Biochemist: A tyrosine stands out on one of this target's helices, beside a stretch of phenylalanines and other hydrophobic residues. The protein is an ArsR family transcriptional regulator from Parvarchaeum, or possibly one domain of it, and the binder is a 68-residue minibinder.

The target sequence is: MKNVTSLFFEAFSNKNRFEILMQLRNKELCAGELQQKLKIEQTNLSHDLKCLLNCRFISVRKDGRKRIYRINNETKELVDEVANHIKNYEVYLKKCGILKEEQNGRI

The starting binder is: QSLRELVDLFLDPKVSPEEKEKIAEEIIRKIEEILENGEDDEEDAKLIRIAIVPLVAYEIFIQIFLSQ

Modelled complex:
């Protein structure tokens, strides 16, 4: 049986959804602005925004005819932690030789 | 092995990506075990968060790396 933490892992461990959260980290945006910034197909963006809303990682408000999305404060903290670990993994790949092997053209 | 020990091993820069994937599977199993047997208390939630954030970050990183 999965709890909230496992559901969070499944929803959060996606490149596109993580990039959406990064864009919303400091700024509220509508779907059109997100699509332009991220180059995500419209159908996929709509699905990802719905997932993030359902998990309560983001919130939405109406501003005239547009829906304006914002990241929830608790999610900002988790996004920062995740981003820091991502930065460290680049260093790790160099140290274990994977990037070195890829530089030798074995990819 | 305890969940904390597995997380420390997962984060070790000397561990290969293949070994990281196996460790991640074990971490997930330990989290599921805690969820099945534990109460919804704050200490279990904190321990699970410590474990799941590095796994999420690694999965996202791999997706970014493969898209390049």
């Amino acid at each position: 049986m999965k709890n909230v933490t496992s559901l969070f892992f499944e929803a959060f461990s996606n490149k596109n959804r993580f990039e959406i959260l990064m864009q919303l980290r400091n700024k509220e945006l509508c779907a059109g602005e997100l699509q332009q910034k991220l180059k995500i197909e419209q159908t996929n963006l709509s699905h990802d925004l719905k997932c993030l809303l359902n998990c309560r990682f983001i919130s939405v408000r109406k501003d005239g005819r547009k829906r304006i999305y914002r990241i929830n404060n608790e999610t900002k903290e988790l996004v920062d932690e995740v981003a820091n670990h991502i930065k460290n993994y680049e260093v790790y790949l160099k140290k274990c030789g994977i990037l070195k092997e890829e530089q030798n053209g074995r990819i | 092995q305890s969940l904390r020990e597995l997380v420390d091993l997962f984060l070790d820069p000397k561990v290969s990506p293949e070994e990281k994937e196996k460790i991640a599977e074990e971490i997930i199993r330990k989290i599921e075990e805690i969820l099945e047997n534990g109460e919804d208390d704050e200490e279990d939630a904190k321990l699970i968060r410590i474990a799941i954030v590095p796994l999420v970050a690694y999965e996202i990183f791999i997706q970014i790396f493969l898209s390049q």

Structural biologist: That tyrosine is the target's Y89, and the binder lays its third helix across the site. All structures and binding effects here are computed predictions, not experimental findings. Edited positions always belong to the binder, and the residues they touch belong to the target.

Biochemist: Take V to Y at position 15, K to M at 20 and F to L at 61.

Structural biologist: Binder V15 and K20 contact target Y92, while F61 rests against I86, Y89, E90 and L93. The variant is disfavored by the calculation, so the starting design stays. No reliable complex emerges, and the edits cannot be judged separately.

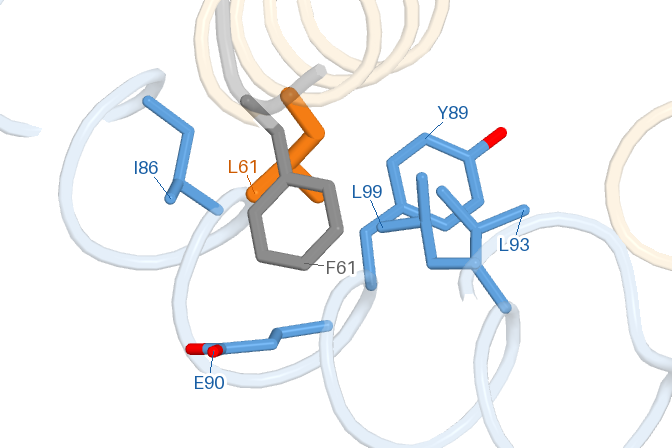
F to L at position 61 near target I86, Y89, E90 and L93, with the old side chain gray, the new one orange and target residues blue. In every panel, a dashed line is a polar contact in that particular model; a bond that most other predictions lack is treated as absent in the text.

Biochemist: What about V to I at position 53?

Structural biologist: The valine sits on the third helix against target E81, V82 and H85. The edit is predicted to be tolerated, with no real gain, and is not kept. Isoleucine reaches L78 but leaves H85, perhaps an even trade.

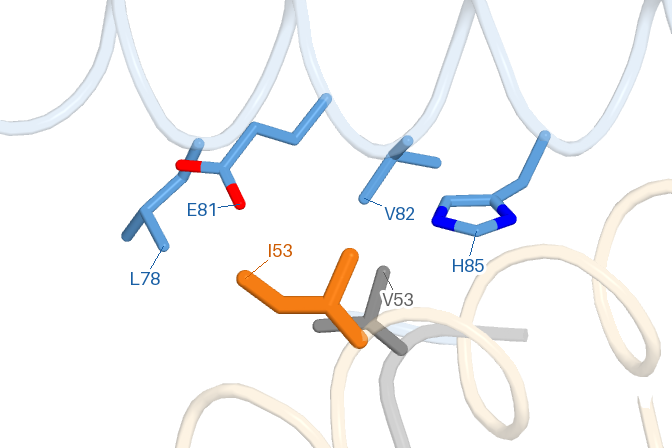
V to I at position 53, with target L78, E81, V82 and H85.

Biochemist: Suppose we combine S to D at position 16, P to A at 17, V to F at 53 and E to L at 59.

Structural biologist: Binder S16, in a loop, has no lasting contact. P17 touches target I98, V53 the patch around V82, and E59 touches S13. This variant underperforms badly in silico and is dropped. Its placement is uncertain; phenylalanine may be too bulky at 53, but any of the edits could contribute.

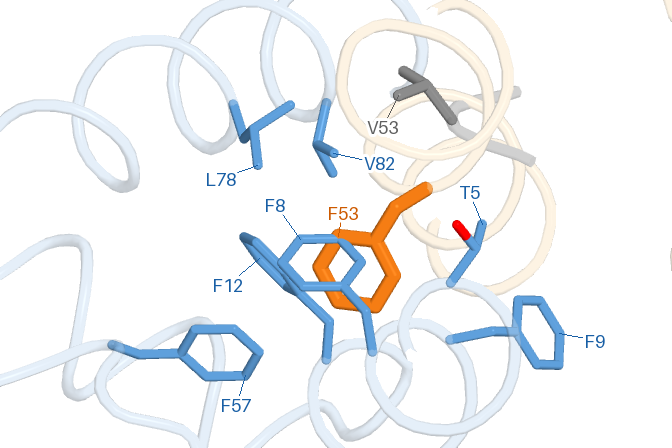
V to F at position 53, overlaid on the earlier design's pose, with target F9, F12, L78 and V82.

Biochemist: And F to H at position 61, alone?

Structural biologist: That phenylalanine covers target I86, Y89, E90 and L93. The edit is predicted to be severely damaging and is discarded. No dependable binding mode appears. Histidine keeps a flat ring, but is probably too small and polar for this largely hydrophobic patch.

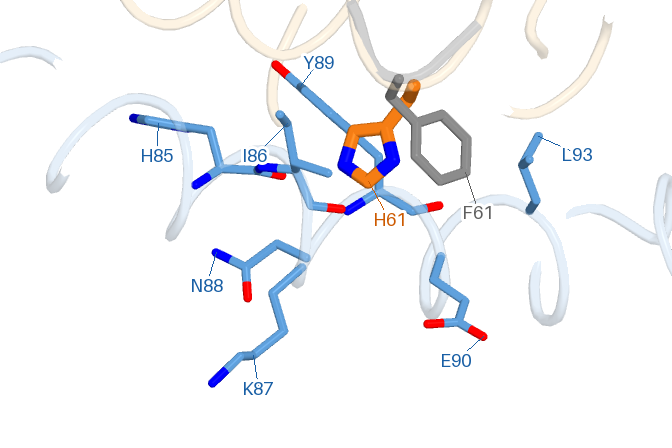
F to H at position 61, overlaid on the earlier design's pose, with target I86, Y89, E90 and L93.

Biochemist: How about R to D at position 29, V to L at 56 and F to L at 65?

Structural biologist: Binder R29, on the second helix, has no stable partner. V56 meets target F9, F12 and V82, and F65 meets L99. The modelled interface improves greatly, making this the best design so far. L56 adds S13 and L78 to the valine's contacts, L65 keeps L99, and D29 grazes N3. Binder E32 now touches N3 and hydrogen-bonds to T5, while P17 loses I98 and A57 loses V82. Leucine may fill the hydrophobic hollow better, though no edit is isolated.

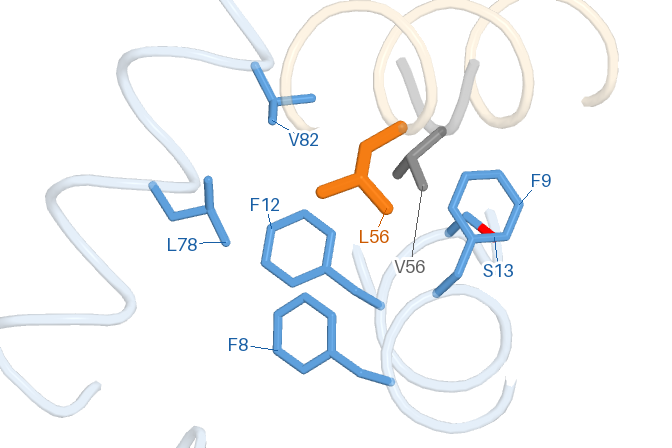
V to L at position 56, with target F9, F12, S13, L78 and V82.

Biochemist: What does Y to F at position 58 do?

Structural biologist: The binder's tyrosine leans on target Y89. Removing its hydroxyl is computed to be strongly unfavorable, so it stays. F58 still touches Y89, but binder R49 loses L78 and its salt bridge to E81, and L56 loses S13. The local contact doesn't explain those distant changes.

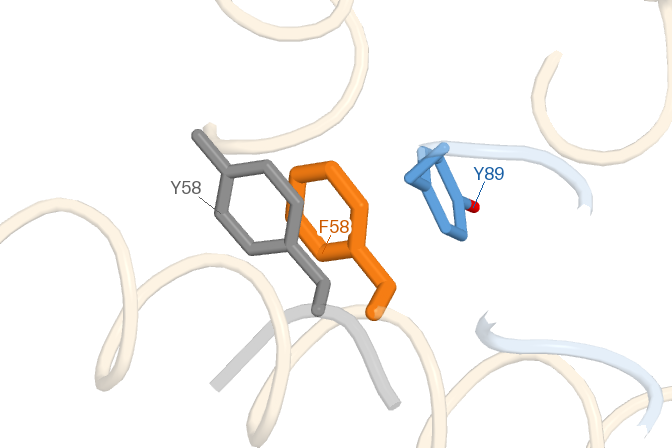
Y to F at position 58, with target Y89.

Biochemist: And I to M at position 60?

Structural biologist: Binder I60 nestles among target F12, S13, F18 and I86. The calculation heavily disfavors methionine, and it is not adopted. The complex cannot be modelled with confidence. Both residues are hydrophobic, so shape probably matters: a long, flexible chain may fit less well than a compact, branched one.

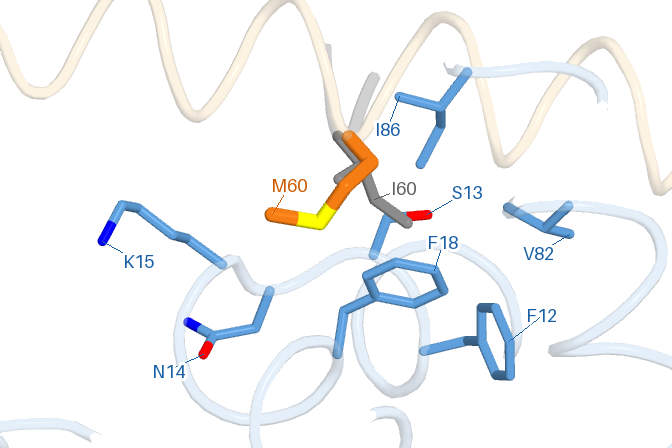
I to M at position 60, with target F12, S13, F18 and I86.

Biochemist: What happens with L to E at position 11?

Structural biologist: In the best design so far, this first-helix leucine only brushes target H85 and Y89. The edit is predicted to be advantageous and is carried forward. E11 hydrogen-bonds to both. A carboxylate can accept bonds from the histidine ring and tyrosine hydroxyl, which likely suits this polar edge better than leucine does.

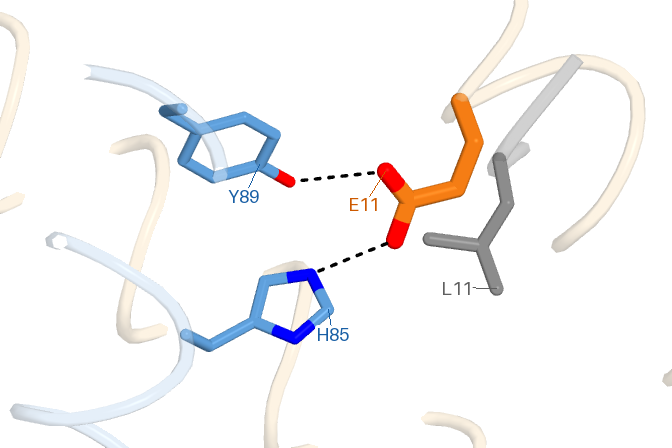
L to E at position 11, with target H85 and Y89.

Biochemist: Consider E to N at position 11, P to K at 54, I to V at 60 and S to K at 67.

Structural biologist: Binder E11 makes those hydrogen bonds, and P54 touches target H85 while its backbone bonds to Y89. I60 occupies the pocket by F12 and F18, and S67 touches K15. The variant falls far short in silico and is set aside, with no trustworthy arrangement to inspect. Valine might underfill the pocket, or lysine repel K15, but the causes are entangled.

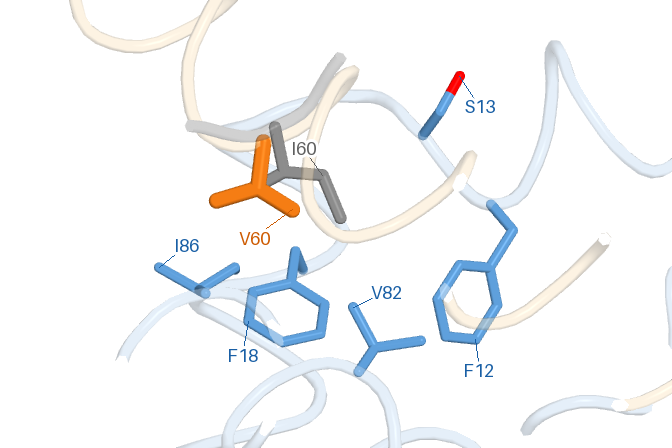
I to V at position 60, overlaid on the earlier design's pose, with target F12, S13, F18 and I86.

Biochemist: What about A to I at position 57?

Structural biologist: The alanine lies against target H85, I86 and Y89. Isoleucine is computed to be highly unfavorable, so alanine remains. The model finds no convincing fit. The helices probably approach too closely here for a large, branched side chain.

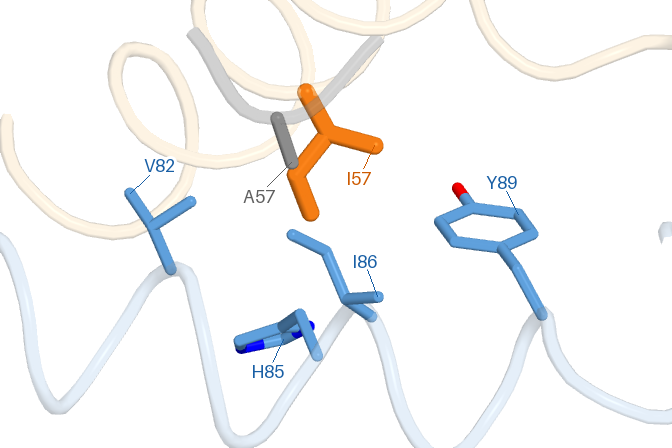
A to I at position 57, with target V82, H85, I86 and Y89.

Biochemist: Now F to Y at position 10, I to E at 28, D to E at 29 and L to F at 55.

Structural biologist: Binder F10 skims target Y89, and D29 skims N3. I28 lies on T5, S6 and F9, and L55 also touches F9. The set is strongly disfavored by the calculation and is not retained. Its docking is unresolved. Charge or extra bulk beside F9 could be costly, though neither is tested alone.

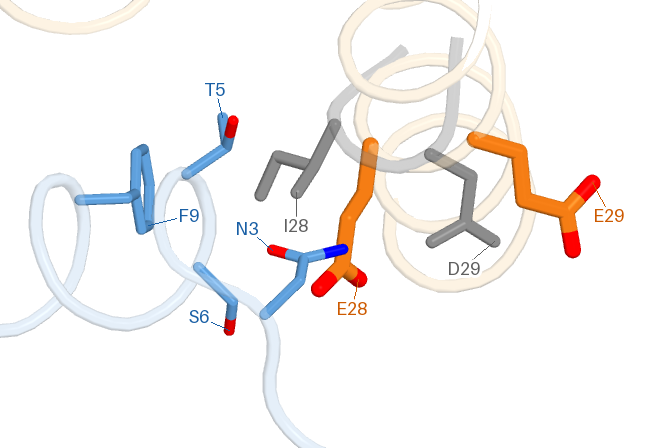
I to E at position 28 and D to E at 29, overlaid on the earlier design's pose, with target N3, T5, S6 and F9.

Biochemist: What about Y to F at position 58 again, now with E11 present?

Structural biologist: Binder Y58 still rests on target Y89. This time the modelled interface is essentially unchanged, and the best design so far stands. F58 keeps the contact, and nothing is lost elsewhere. E11 may steady the complex, or the earlier drop may reflect variability in the prediction. The hydroxyl is not consistently needed.

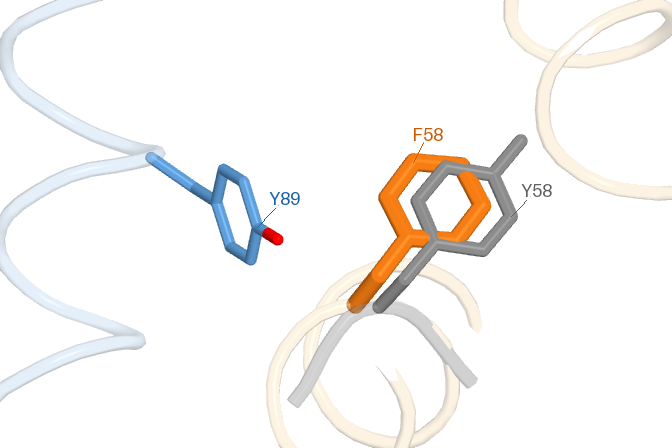
Y to F at position 58, with target Y89.

Biochemist: Take I to V at position 28, L to D at 56 and F to V at 61.

Structural biologist: Binder I28 touches target T5, S6 and F9. L56 spans F9, F12, S13, L78 and V82, and F61 covers the patch around L93. Together the edits are predicted to be very damaging, and none is kept. No credible complex forms in the model. Burying aspartate among hydrophobic residues is a plausible cause, as is shrinking the ring at 61.

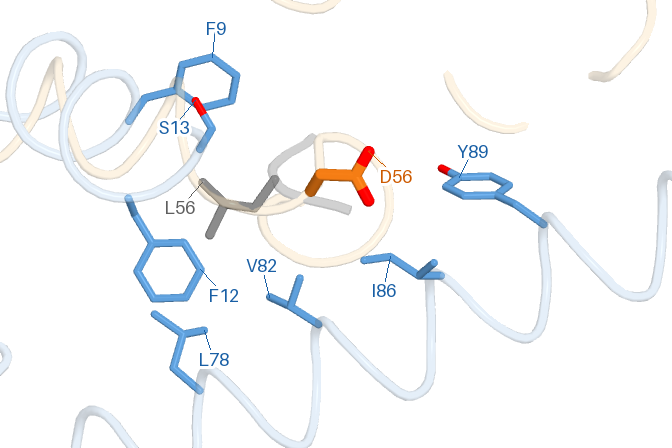
L to D at position 56, overlaid on the earlier design's pose, with target F9, F12, S13, L78 and V82.

Biochemist: And I to E at position 28, L to M at 55, E to L at 59 and L to E at 65?

Structural biologist: Binder I28, L55 and E59 all touch target F9, with I28 also on T5 and S6, and E59 on S13. L65 just reaches L99. The modelled interface deteriorates sharply, so the variant is dropped. Yet E28 keeps T5 and F9 and hydrogen-bonds to S6, M55 keeps F9, L59 keeps S13, and E65 touches L99. Binder I52 settles against F9, while L56 loses L78. Charges beside hydrophobic residues may cost more than the new bond repays.

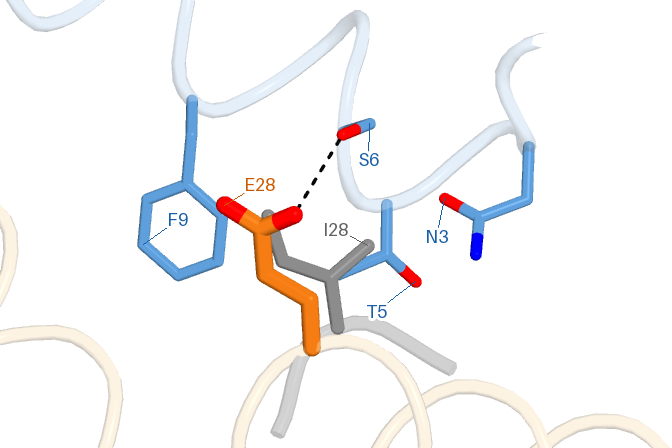
I to E at position 28, with target N3, T5, S6 and F9.

Biochemist: What about L to V at position 55, by itself?

Structural biologist: The leucine's partner is target F9. Valine is computed to be neutral and is not adopted here. It still touches F9, as does binder I52, while L56 loses S13 and E59 loses F9. Neighbors seem able to share the job of covering that ring.

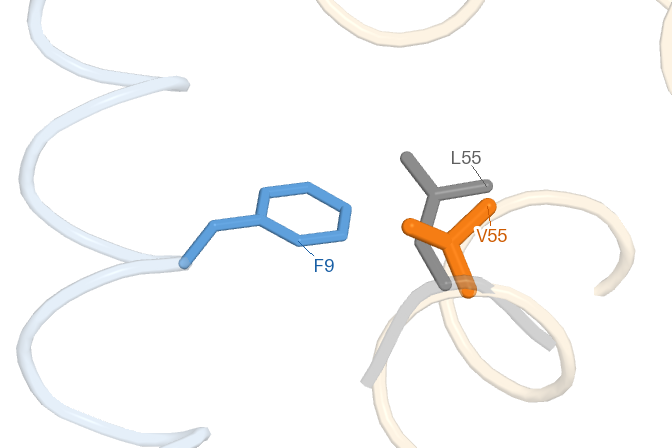
L to V at position 55, with target F9.

Biochemist: How does V to I at position 53 fare in this background?

Structural biologist: Binder V53 still meets target E81, V82 and H85. The variant performs about equally in silico, so valine stays. Isoleucine keeps those partners and adds L78, which suggests that more contact here brings little benefit.

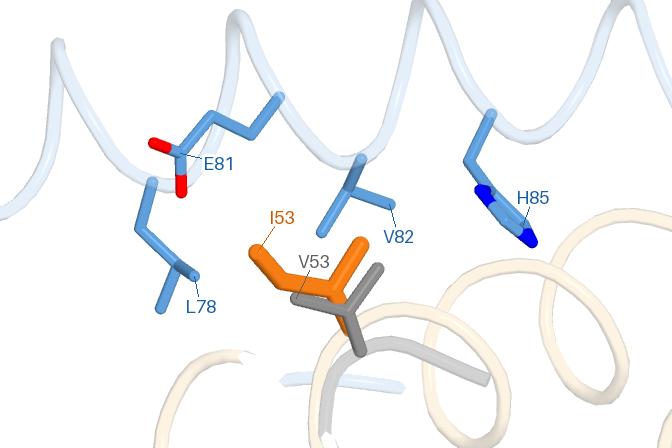
V to I at position 53, with target L78, E81, V82 and H85.

Biochemist: And E to T at position 11?

Structural biologist: The glutamate hydrogen-bonds to target H85 and Y89. Threonine is disfavored by the calculation and is not kept. It makes no persistent contact, probably because it is too short.

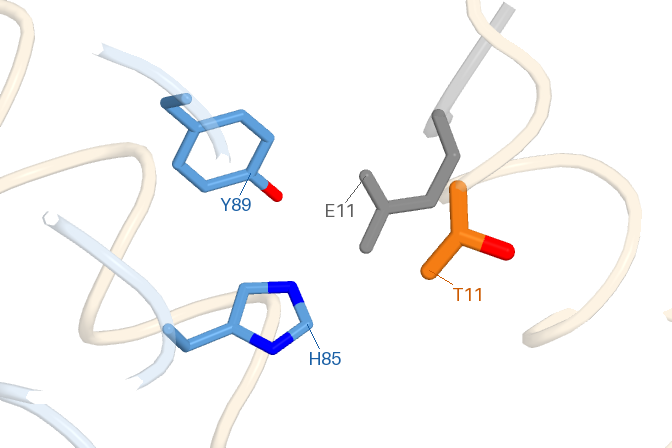
E to T at position 11, with target H85 and Y89.

Biochemist: What about E to N at position 11, alone?

Structural biologist: The same bonds to target H85 and Y89 are in play. This variant underperforms in silico, so glutamate remains. Asparagine only grazes Y89. Polarity alone seems insufficient; reach, charge or both appear to matter.

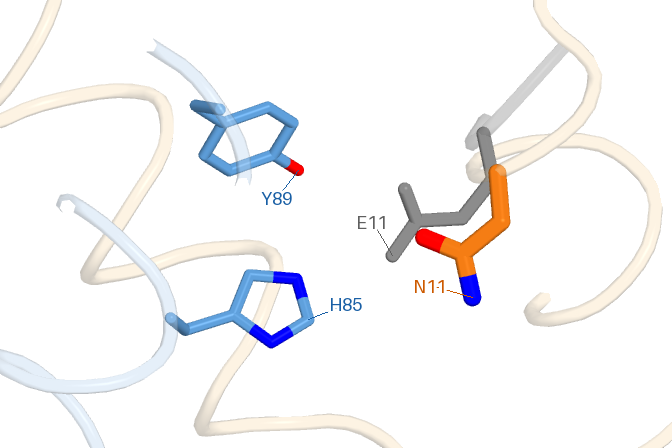
E to N at position 11, with target H85 and Y89.

Biochemist: Consider E to Q at position 32, I to T at 52, P to A at 54 and L to V at 55.

Structural biologist: Binder E32 touches target N3 and hydrogen-bonds to the side chain and backbone of T5. I52 lightly contacts F8 and F9, P54 touches H85 and bonds to Y89, and L55 meets F9. The combination is favored by the calculation and becomes the best design so far. Q32 keeps its bonds and fits closer against T5, T52 and V55 touch F9, and A54 keeps the backbone bond but leaves H85. Binder D29 and E59 gain hydrogen bonds to N3 and S13, and I31 reaches F9 as E59 leaves it. Valine at 55 was neutral alone, so the gain probably involves the other edits.

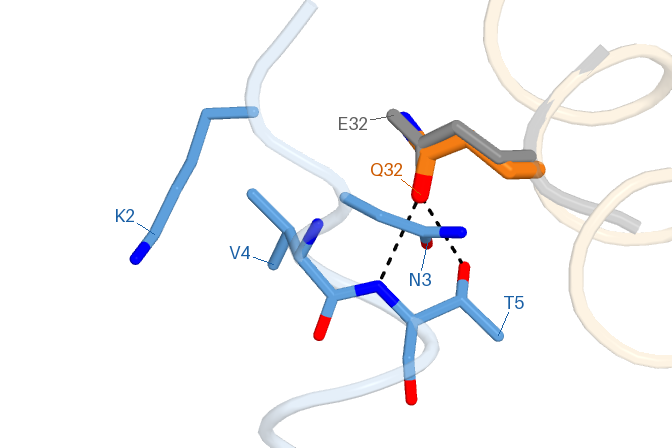
E to Q at position 32, with target K2, N3, V4 and T5.

Biochemist: Which design comes out best overall?

Structural biologist: That one, which far outperforms the start in silico and has a confidently predicted interface. It carries E11, D29, Q32, T52, A54, V55, L56 and L65.

Its sequence is: QSLRELVDLFEDPKVSPEEKEKIAEEIIDKIQEILENGEDDEEDAKLIRIATVAVLAYEIFIQILLSQ

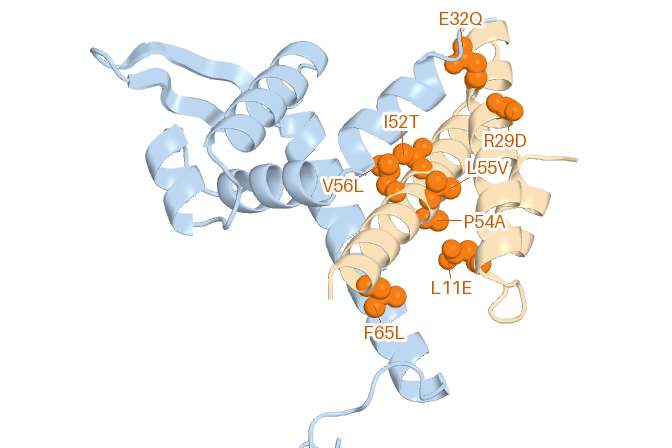
The whole final complex, with the target pale blue, the binder pale orange and side chains that differ from the start as orange spheres.

Biochemist: So what does this target want from a binder?

Structural biologist: The predictions favor a closely fitted hydrophobic face on the third helix: isoleucine at 60 against target F12, F18 and I86, phenylalanine at 61 against Y89 and L93, and a small alanine at 57. Leucine at 56 and isoleucine at 28, both by F9, belong to the best design, though their evidence comes from combined edits. There is some latitude between valine and isoleucine at 53, and leucine and valine at 55.

Around that core, they favor polar groups that reach their partners, most clearly glutamate at 11 for target H85 and Y89. The best design also pairs binder D29 and Q32 with target N3 and T5, R49 with E81, and E59 and Q63 with the stretch from S13 to K15. The predictions argue against bulk at 57, methionine at 60, histidine at 61, shorter neutral residues at 11 and, less certainly, acidic side chains at 28 or 56.